# A Nanobody Against Archaeal Initiation Factor 2 Beta, Mutation by Mutation

## The target and its site

The target was the beta subunit of translation initiation factor 2 from a Micrarchaeota archaeon, part of the machinery that brings the initiator tRNA to the ribosome. The chain used may be only one domain of the protein.

Target sequence: MSSANYEALLTRVKEKHSVKTSSGERFEAPVFIIALVGSKTFIKNFEEVAEKLRRPKEFLAKFLFKELATPGALQGRELILHAKLQPRLMQEKLASFITRMVMCKECGKPDTHLEHGGRHVEFIVCEACGARRPAL

The site centered on a helix running from Arg88 to Thr99, which offered both charged residues (Arg88, Glu92, Lys93) and greasy ones (Leu89, Leu94, Ala95). Beside it lay the loop leading into that helix, with Leu85 and Gln86, a second patch around Leu68 and Ala69, and a short loop containing Val31.

The binder was a nanobody, a single antibody domain that reaches its target mainly through three loops, CDR1 to CDR3. Residues are numbered sequentially along each chain, not by an antibody scheme.

Starting binder: EVQLAESGGGLVEPGGSLRLSCAASGRTSGVFAMGWGRQAPGKQRELVATIFGGGITLYVDSVKGRFTISRDNAKNTVYLQMNSLKPEDTAVYYCNAASPTSPSESKESWGQGTQVTVSS

The predicted pose of the binder on its target:
């Protein structure tokens, strides 16, 4: 996708008065930087990706462990997965996470955060429109 | 197996536009991503645009802002709108689909390719 759907739309509106640009200035959907070493997969920029999505790195890691059926460990700013995983599949799981756990289903904007709603209950709350939904 | 049929290639002048189409058929259930790769003479094939099942798209830097990948859900068809074409975009363009073979592995299918030539 061109840089973040929201930021790209804002840029297009502004260009009606001046200059066209192909991307918004800040938000683009992030991508993993993957290194395959032996039988393991390293996500080199794991923490940076989680920070850009405004999610705890533990939340994203738990999602990946489940989706890939593969154990792993956080190490520094990286995630190590204990299997040789194809990068294309890793990017798919990130795209799935963004769609399911980051994008607001009411307004389509990525500006959301988690709120704790009780024991083991998390809500995705949109900062743009105020919509709330369970993080299931 | 997935069968991929590309169309829309051709000869165009610099600054021109082309729209590539790729129809997927066969065993398309489980395809989690479709996209376009290209191979210029003497170079390795590179993926340039990908669209995932949820609509998230990825592009390489060299085509961002100029190429747009999109999907027609009803027709199992993926398009690549290529604008502001440059001579360095000259390549054979291949449609690509990725499917899982296990939770940790995937396989890719490639079409036969369509030639795009950008020349004055």
């Amino acid at each position: 996708m061109s840089s973040a759907n929201y930021e790209a739309l804002l840029t297009r509106v502004k260009e009606k008065h001046s200059v066209k640009t192909s991307s918004g200035e800040r938000f683009e959907a992030p991508v993993f930087i993957i290194a395959l070493v032996g039988s393991k997969t390293f996500i080199k920029n794991f923490e940076e990706v989680a920070e850009k999505l405004r999610r705890p790195k533990e939340f994203l890691a738990k999602f990946l462990f489940k989706e890939l059926a593969t154990p792993g460990a956080l190490q520094g700013r990286e995630l190590i997965l204990h299997a040789k995983l194809q990068p294309r599949l890793m990017q798919e799981k990130l795209a799935s996470f963004i769609t399911r756990m980051v994008m607001c289903k009411e307004c389509g904007k990525p500006d959301t955060h988690l709120e704790h709603g009780g024991r083991h209950v998390e809500f995705i709350v949109c900062e743009a429109c105020g919509a709330r939904r369970p993080a299931l | 197996e997935v069968q991929l049929a590309e169309s829309g290639g051709g000869l165009v002048e610099p600054g021109g536009s082309l729209r590539l189409s790729c129809a997927a058929s066969g065993r398309t259930s489980g395809v989690f991503a479709m996209g376009w790769g290209r191979q210029a003479p003497g170079k390795q094939r590179e993926l340039v645009a990908t669209i995932f099942g949820g609509g998230i798209t990825l592009y390489v830097d060299s085509v961002k802002g100029r190429f747009t990948i999109s999907r027609d859900n009803a027709k199992n068809t993926v398009y690549l709108q290529m604008n502001s074409l440059k001579p360095e975009d000259t390549a054979v363009y291949y449609c690509n689909a990725a499917s899982p073979t296990s939770p940790s592995e995937s396989k890719e299918s490639w079409g036969q390719g369509t030639q795009v030539t950008v020349s004055s």

In its modelled complex, Phe32 in CDR1 packed against the target's Arg88, Leu89 and Glu92. Phe52 in CDR2 covered Gln91, Glu92 and Ala95. In CDR3, Asn96 hydrogen-bonded to Arg88 and Glu108 formed a salt bridge with the same arginine, while Ser106 hydrogen-bonded to Gln86.

Nothing here was measured: the structures were predicted, and the effect of each mutation was inferred from how the structure prediction model scored the interface. Each mutant was compared with the incumbent, the best design up to that point.

## G54N/S104H

The first mutant changed two loops. Gly54, in CDR2, had only a light contact with the target's Thr99. Ser104, in CDR3, brushed Thr70, Leu85, Gln86 and Leu89. Asparagine gave position 54 a polar side chain, and histidine gave position 104 a larger, aromatic one.

For this binder, G54N/S104H was predicted to hinder binding, and by a large margin. The model settled on no reliable placement for the mutant, so there were no new contacts to explain the result. The starting binder remained the incumbent.

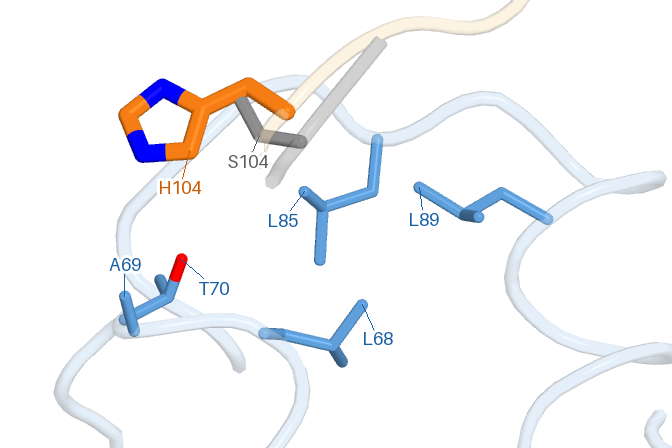
S104H laid onto the earlier design's pose, with the old side chain in gray, the new one in orange and the target's Leu68, Ala69, Thr70, Leu85 and Leu89 in blue. Only one of the repeated predictions is pictured each time, with dashes for its possible hydrogen bonds; the text counts only contacts that most of the models share.

## E105Y

Glu105, in CDR3, lightly touched the target's Gln86 and Leu89. Tyrosine replaced its negative charge with a bulky aromatic ring.

E105Y: a much worse binder, by prediction. Its position on the target could not be modelled with confidence. The lost charge or the added bulk may have been unwelcome, though the faint original contacts did not show which. The incumbent stayed.

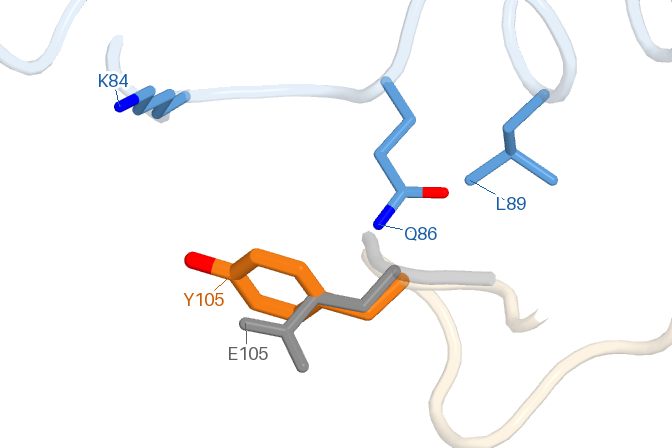
E105Y laid onto the earlier design's pose, with the target's Lys84, Gln86 and Leu89.

## N96D

Asn96, in CDR3, hydrogen-bonded to the target's Arg88. Aspartate is nearly the same size but carries a negative charge, which on paper should suit an arginine.

Judged against the incumbent, the N96D mutant's predicted hold on the target was far looser. No trustworthy set of contacts came with it, and simple charge matching would have suggested the opposite, so the result went unexplained. Asn96 was kept.

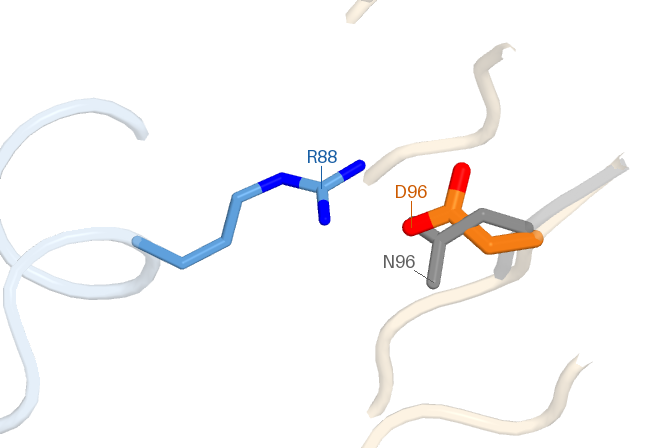
N96D laid onto the earlier design's pose, with the target's Arg88.

## G54N/L58M

G54N appeared again, this time with L58M. Gly54 still had its light contact with Thr99. Leu58, also in CDR2, packed against the target's Val31 and Gln91, and methionine offered a longer, more flexible side chain that was still hydrophobic.

Honestly, the G54N/L58M mutant looked like a big step backward in the predictions. The complex was not resolved confidently, and the pair could not be separated. Since methionine kept the greasy character of position 58, chemistry alone did not account for the drop. Neither mutation was carried forward.

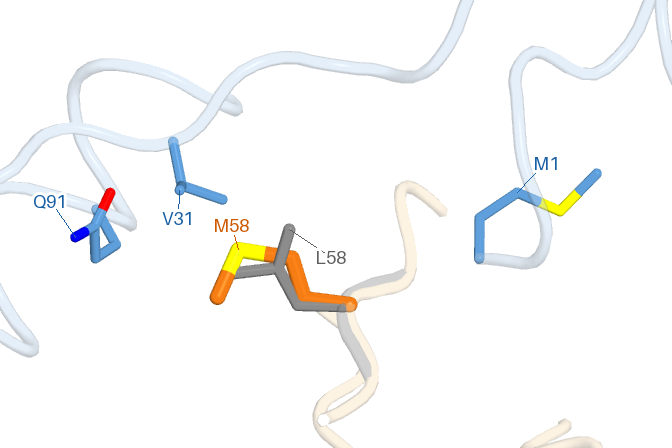
L58M laid onto the earlier design's pose, with the target's Met1, Val31 and Gln91.

## Y59A/P103S

Tyr59, in CDR2, had no steady contact with the target. Pro103, in CDR3, packed on Ala69. The mutant cut the tyrosine back to a small alanine and swapped the proline for a small, polar serine.

The predicted effect of Y59A/P103S on binding, judged against the incumbent, was a large reduction. The model gave no dependable view of the new interface. Serine may have been a poorer partner for the nonpolar Ala69, but Y59A could equally have been responsible. The incumbent was unchanged.

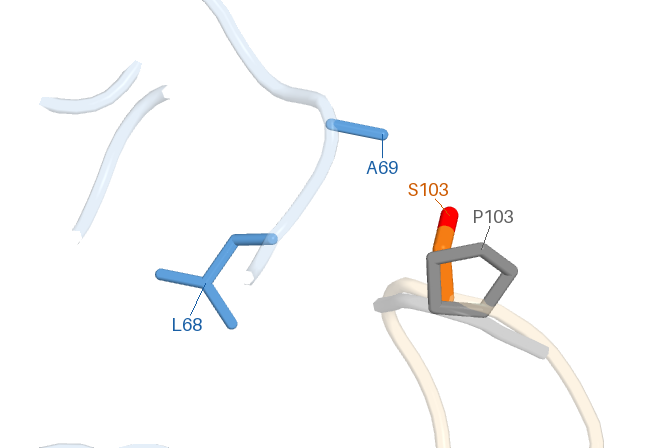
P103S laid onto the earlier design's pose, with the target's Leu68 and Ala69.

## N96K/E108P

Both mutations fell on binder residues that held the target's Arg88: Asn96 through a hydrogen bond, Glu108 through a salt bridge. Lysine brought a positive charge to position 96, and proline removed the negative charge at 108.

N96K/E108P on this binder was predicted to bind the target far more loosely. No firm pose emerged. A likely reason is electrostatic, since the pair placed a positive charge near an arginine while taking away its acidic partner. Their separate shares remained unknown, and both original residues stayed.

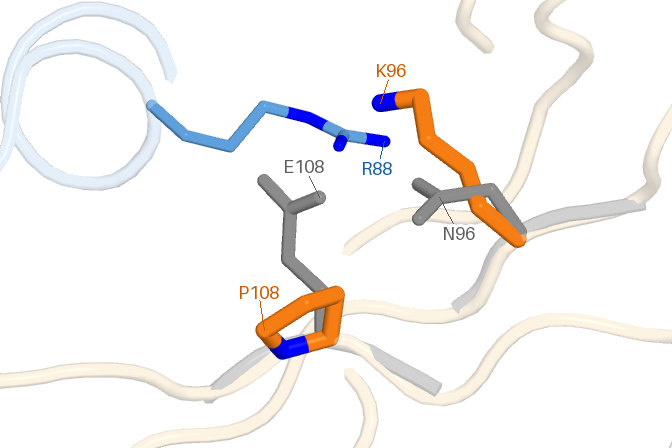
N96K and E108P laid onto the earlier design's pose, with the target's Arg88.

## L58M/P103L

L58M returned, now with P103L. Leu58 packed on Val31 and Gln91, and Pro103 on Ala69. Both replacements were hydrophobic, and leucine reached further than proline.

For this binder, L58M/P103L was predicted to help binding, and the double mutant became the new incumbent. The whole pose shifted. Met58 now packed on Val31, Leu94 and Ala95, while Leu103 made only light contacts with Glu67, Leu68, Ala69, Leu85 and Leu89. Elsewhere, the backbones of Ser104 and the target's Gln86 formed a hydrogen bond, and Glu105 packed on Gln86. Broader hydrophobic contact at position 58 may have contributed, but the two mutations were not tested apart.

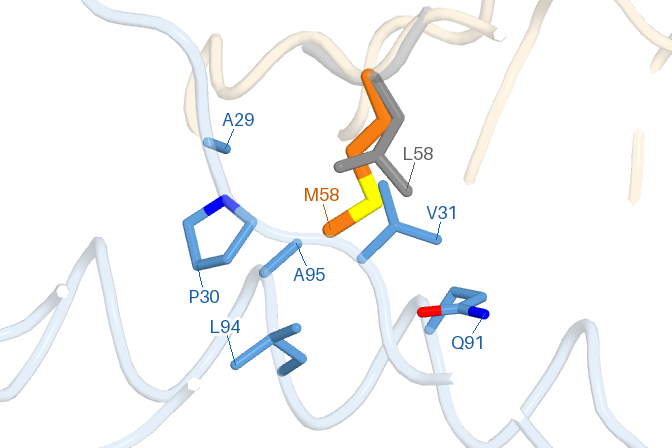
L58M, with the old binder laid onto the new pose, beside the target's Ala29, Pro30, Val31, Gln91, Leu94 and Ala95.

## T50N/G54D

On the new incumbent, two CDR2 positions changed. Thr50 lightly touched the target's Arg88, and Gly54 lightly touched Thr99. Asparagine made position 50 larger and more polar, and aspartate put a negative charge at position 54.

T50N/G54D: a much worse binder, as modelled. The prediction did not commit to a binding pose. The new charge at 54 may have been poorly matched to its surroundings, but the contacts did not establish this, and T50N may have played a part. The incumbent held.

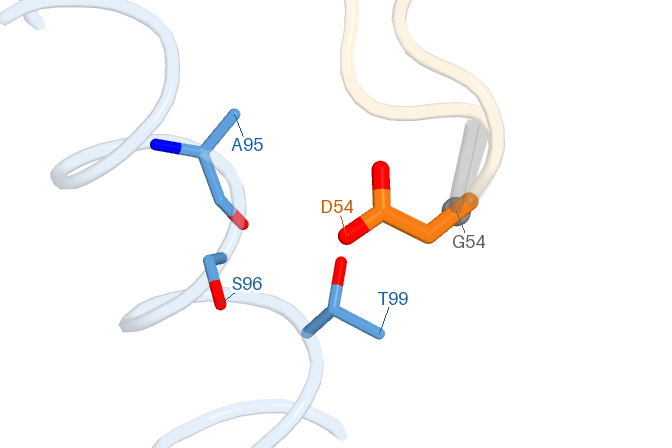
G54D laid onto the earlier design's pose, with the target's Ala95, Ser96 and Thr99.

## M58L/A98G

This mutant returned position 58 to leucine, replacing the methionine that packed on Val31, Leu94 and Ala95. It also trimmed Ala98, a CDR3 residue packed on Arg88, to glycine, which has no side chain.

Judged against the incumbent, the M58L/A98G mutant's expected hold on the target was far looser. Its interface could not be read reliably. Both mutations reduced nonpolar side-chain surface, which may have cost contact, but neither could be blamed alone. Met58 and Ala98 remained.

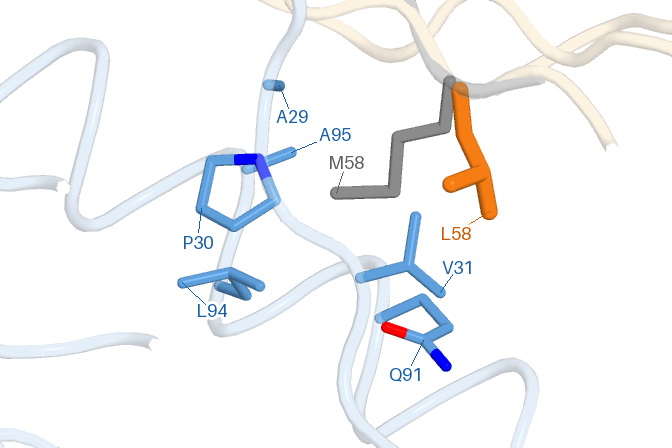
M58L laid onto the earlier design's pose, with the target's Ala29, Pro30, Val31, Gln91, Leu94 and Ala95.

## E105K

Glu105 now packed on the target's Gln86. Lysine kept a long, polar side chain but reversed its charge.

Honestly, the E105K mutant looked like a large step backward on the computed evidence. The model offered no clear picture of how it would sit. Like E105Y, it removed the negative charge, which suggests that the acidic character of position 105 mattered. Glu105 stayed.

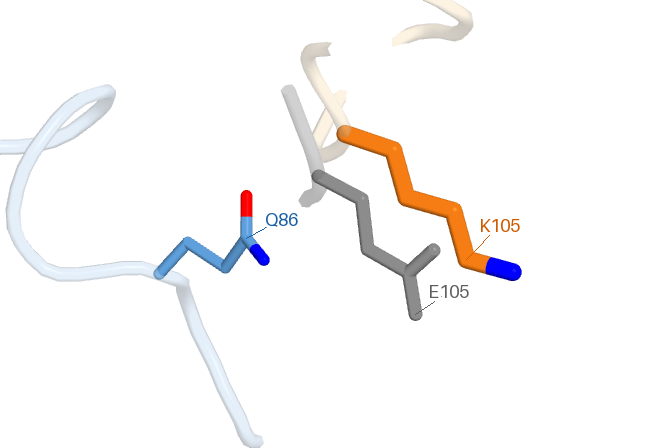
E105K laid onto the earlier design's pose, with the target's Gln86.

## L103H/E105R

Leu103 lightly touched Glu67, Leu68, Ala69, Leu85 and Leu89, and Glu105 packed on Gln86. Histidine was more polar than leucine, and arginine again turned the charge at 105 from negative to positive.

The predicted effect of L103H/E105R on binding, judged against the incumbent, was a large reduction. No settled arrangement was found. Losing the acid at 105 fit the pattern of the earlier mutants there, though L103H may have added its own cost. Neither mutation was kept.

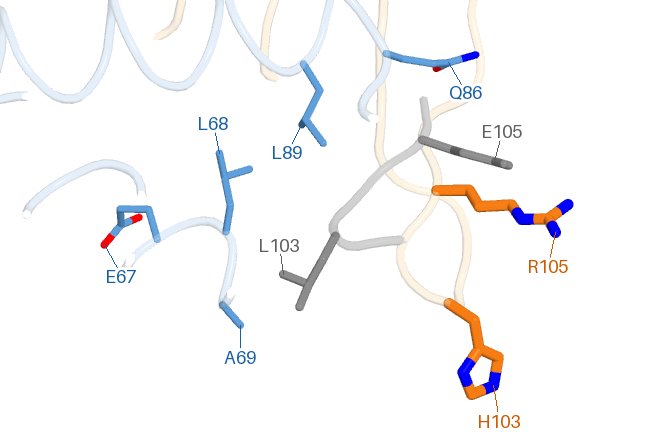
L103H and E105R laid onto the earlier design's pose, with the target's Glu67, Leu68, Ala69, Gln86 and Leu89.

## M58Y

Met58 packed on Val31, Leu94 and Ala95. Tyrosine was tried there alone, trading a slim, flexible side chain for a bulky ring with a polar hydroxyl.

M58Y on this binder was predicted to bind the target far more loosely. The placement was too uncertain to interpret. A large, rigid ring may simply have fitted this nonpolar spot less well than methionine, which was retained.

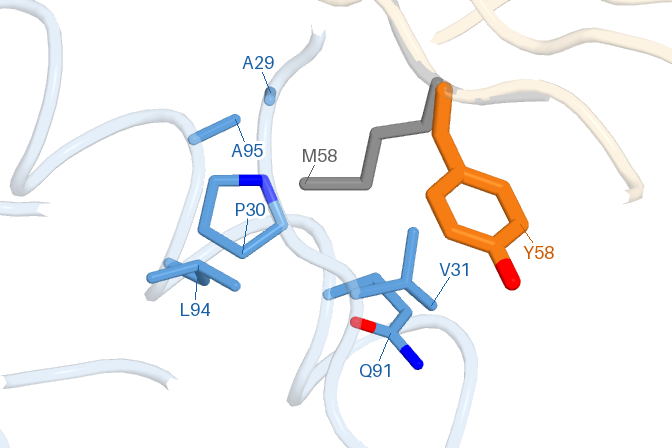
M58Y laid onto the earlier design's pose, with the target's Ala29, Pro30, Val31, Gln91, Leu94 and Ala95.

## E108F

Glu108 formed a salt bridge with the target's Arg88. Phenylalanine, tested alone, was aromatic and uncharged.

For this binder, E108F was predicted to hinder binding severely. The modelled complex was not dependable. The simplest inference is that phenylalanine could not replace the salt bridge to Arg88. Glu108 stayed.

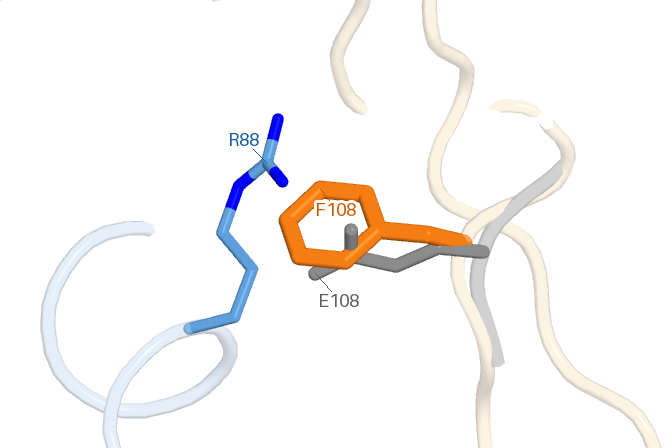
E108F laid onto the earlier design's pose, with the target's Arg88.

## P100K

Pro100, in CDR3, had no steady contact with the target. Lysine replaced this compact, nonpolar residue with a long, positively charged one.

P100K: a better binder, by prediction, and the new incumbent. The contacts did not explain why. Lys100 sat close to the target's Lys93, a like charge that should be mildly unfavorable. The backbone hydrogen bond between Ser104 and Gln86 was lost, as was the packing of Glu105 on Gln86.

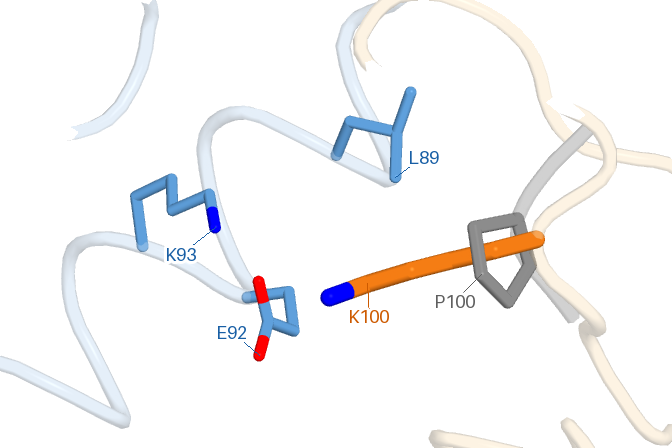
P100K, with the target's Leu89, Glu92 and Lys93.

## G54N/S104H on the current incumbent

The pair tested first on the starting binder was now placed on a background carrying L58M, P103L and P100K. Gly54 still lightly touched Thr99, and Ser104 lightly touched Leu85, Gln86 and Leu89.

Judged against the incumbent, the G54N/S104H mutant's predicted hold on the target was firmer, and both mutations were carried forward. The pose shifted again. The Asn54 side chain hydrogen-bonded to the backbone of Ala95 and to Thr99, and packed on both. The His104 side chain hydrogen-bonded to the backbone of Leu68 and packed on Leu85, while its own backbone bonded to that of Gln86. Ile56 gained packing on Thr99, and Leu103 on Leu68. In exchange, Ser106 lost its hydrogen bonds to Gln86, and the binder's Thr68 lost one to the target's Arg26. The new polar contacts probably outweighed those losses, though the pair was never split.

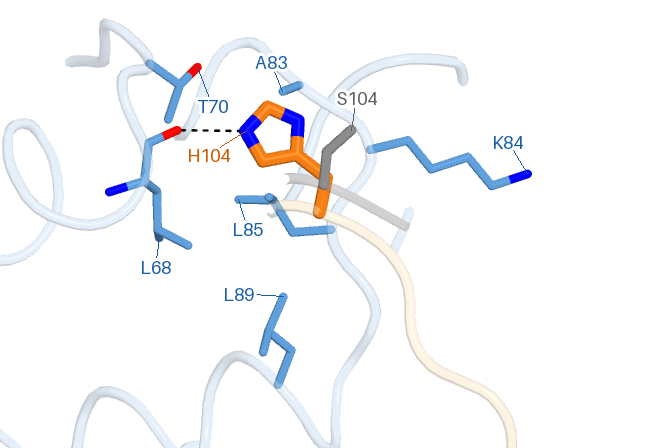
S104H, with the target's Leu68, Thr70, Ala83, Lys84, Leu85 and Leu89.

## F52I/S106T

Phe52 packed on Gln91, Glu92 and Ala95, while Ser106 now only grazed Gln86, Arg88 and Leu89. Isoleucine kept position 52 hydrophobic but removed its aromatic ring, and threonine added a little bulk at 106.

Honestly, the F52I/S106T mutant looked like a big step backward, as predicted. Once more, no pose could be trusted. Losing the broad face of the phenylalanine is a plausible cause, but S106T came with it. The incumbent was left as it stood.

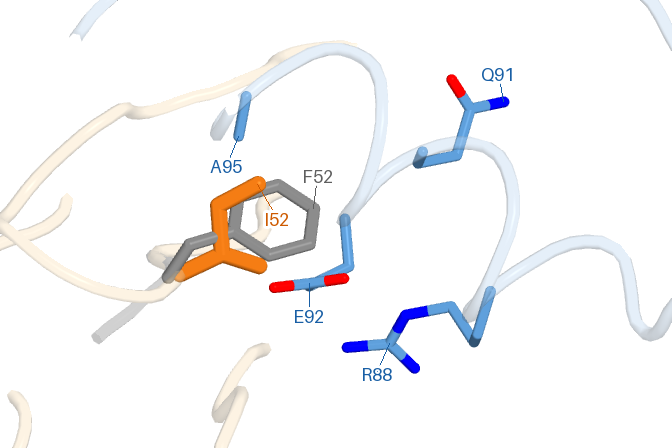
F52I laid onto the earlier design's pose, with the target's Arg88, Gln91, Glu92 and Ala95.

## The best design

The best design overall was therefore the starting binder with L58M, P103L, P100K, G54N and S104H. It was predicted to be far better than the start, with a confidently modelled interface.

Final binder: EVQLAESGGGLVEPGGSLRLSCAASGRTSGVFAMGWGRQAPGKQRELVATIFGNGITMYVDSVKGRFTISRDNAKNTVYLQMNSLKPEDTAVYYCNAASKTSLHESKESWGQGTQVTVSS

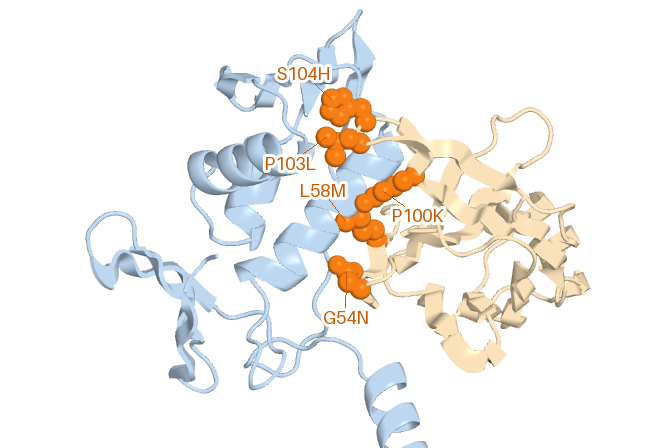
The whole final complex, with the target in pale blue, the binder in pale orange and the side chains that differ from the start shown as orange spheres.

## What this target wants from a binder

The predictions favored a binder that surrounded Arg88. Glu108 supplied the opposite charge, and both mutants that removed it fared badly, one of them with no other change. Asn96 added a hydrogen bond. Aspartate failed there alone and lysine failed in a pair, so asparagine looked best left in place, even though charge matching could not explain the aspartate result.

Along the helix, the predictions favored hydrophobic side chains: Phe32 on Arg88, Leu89 and Glu92, Phe52 on Gln91, Glu92 and Ala95, and Ile56 on Ala95, Ile98 and Thr99. Position 58, facing Val31, Gln91, Leu94 and Ala95, seemed to want a flexible, greasy residue. Methionine served in the best design, and tyrosine failed alone. The case against leucine was weaker, because its return came with A98G.

At the far end of the helix and around Leu68, polar groups helped when the background was right. Asn54 and His104 did poorly together on the starting binder but well after the other changes, so a failed mutation can deserve a second test once the pose has moved. Leucine at 103 suited the patch near Leu68, though it was only ever judged alongside other mutations.

Two positions called for humility. Lysine at 100 helped on its own for no clear reason, though in the final model it packed on Leu89. Glutamate at 105 seemed worth keeping, since tyrosine and lysine each failed there alone and arginine failed in a pair, yet its direct contacts were modest. On these predictions, the things to avoid were losing the acid at 108 or 105, placing a bulky ring at 58, and, more tentatively, trimming Phe52.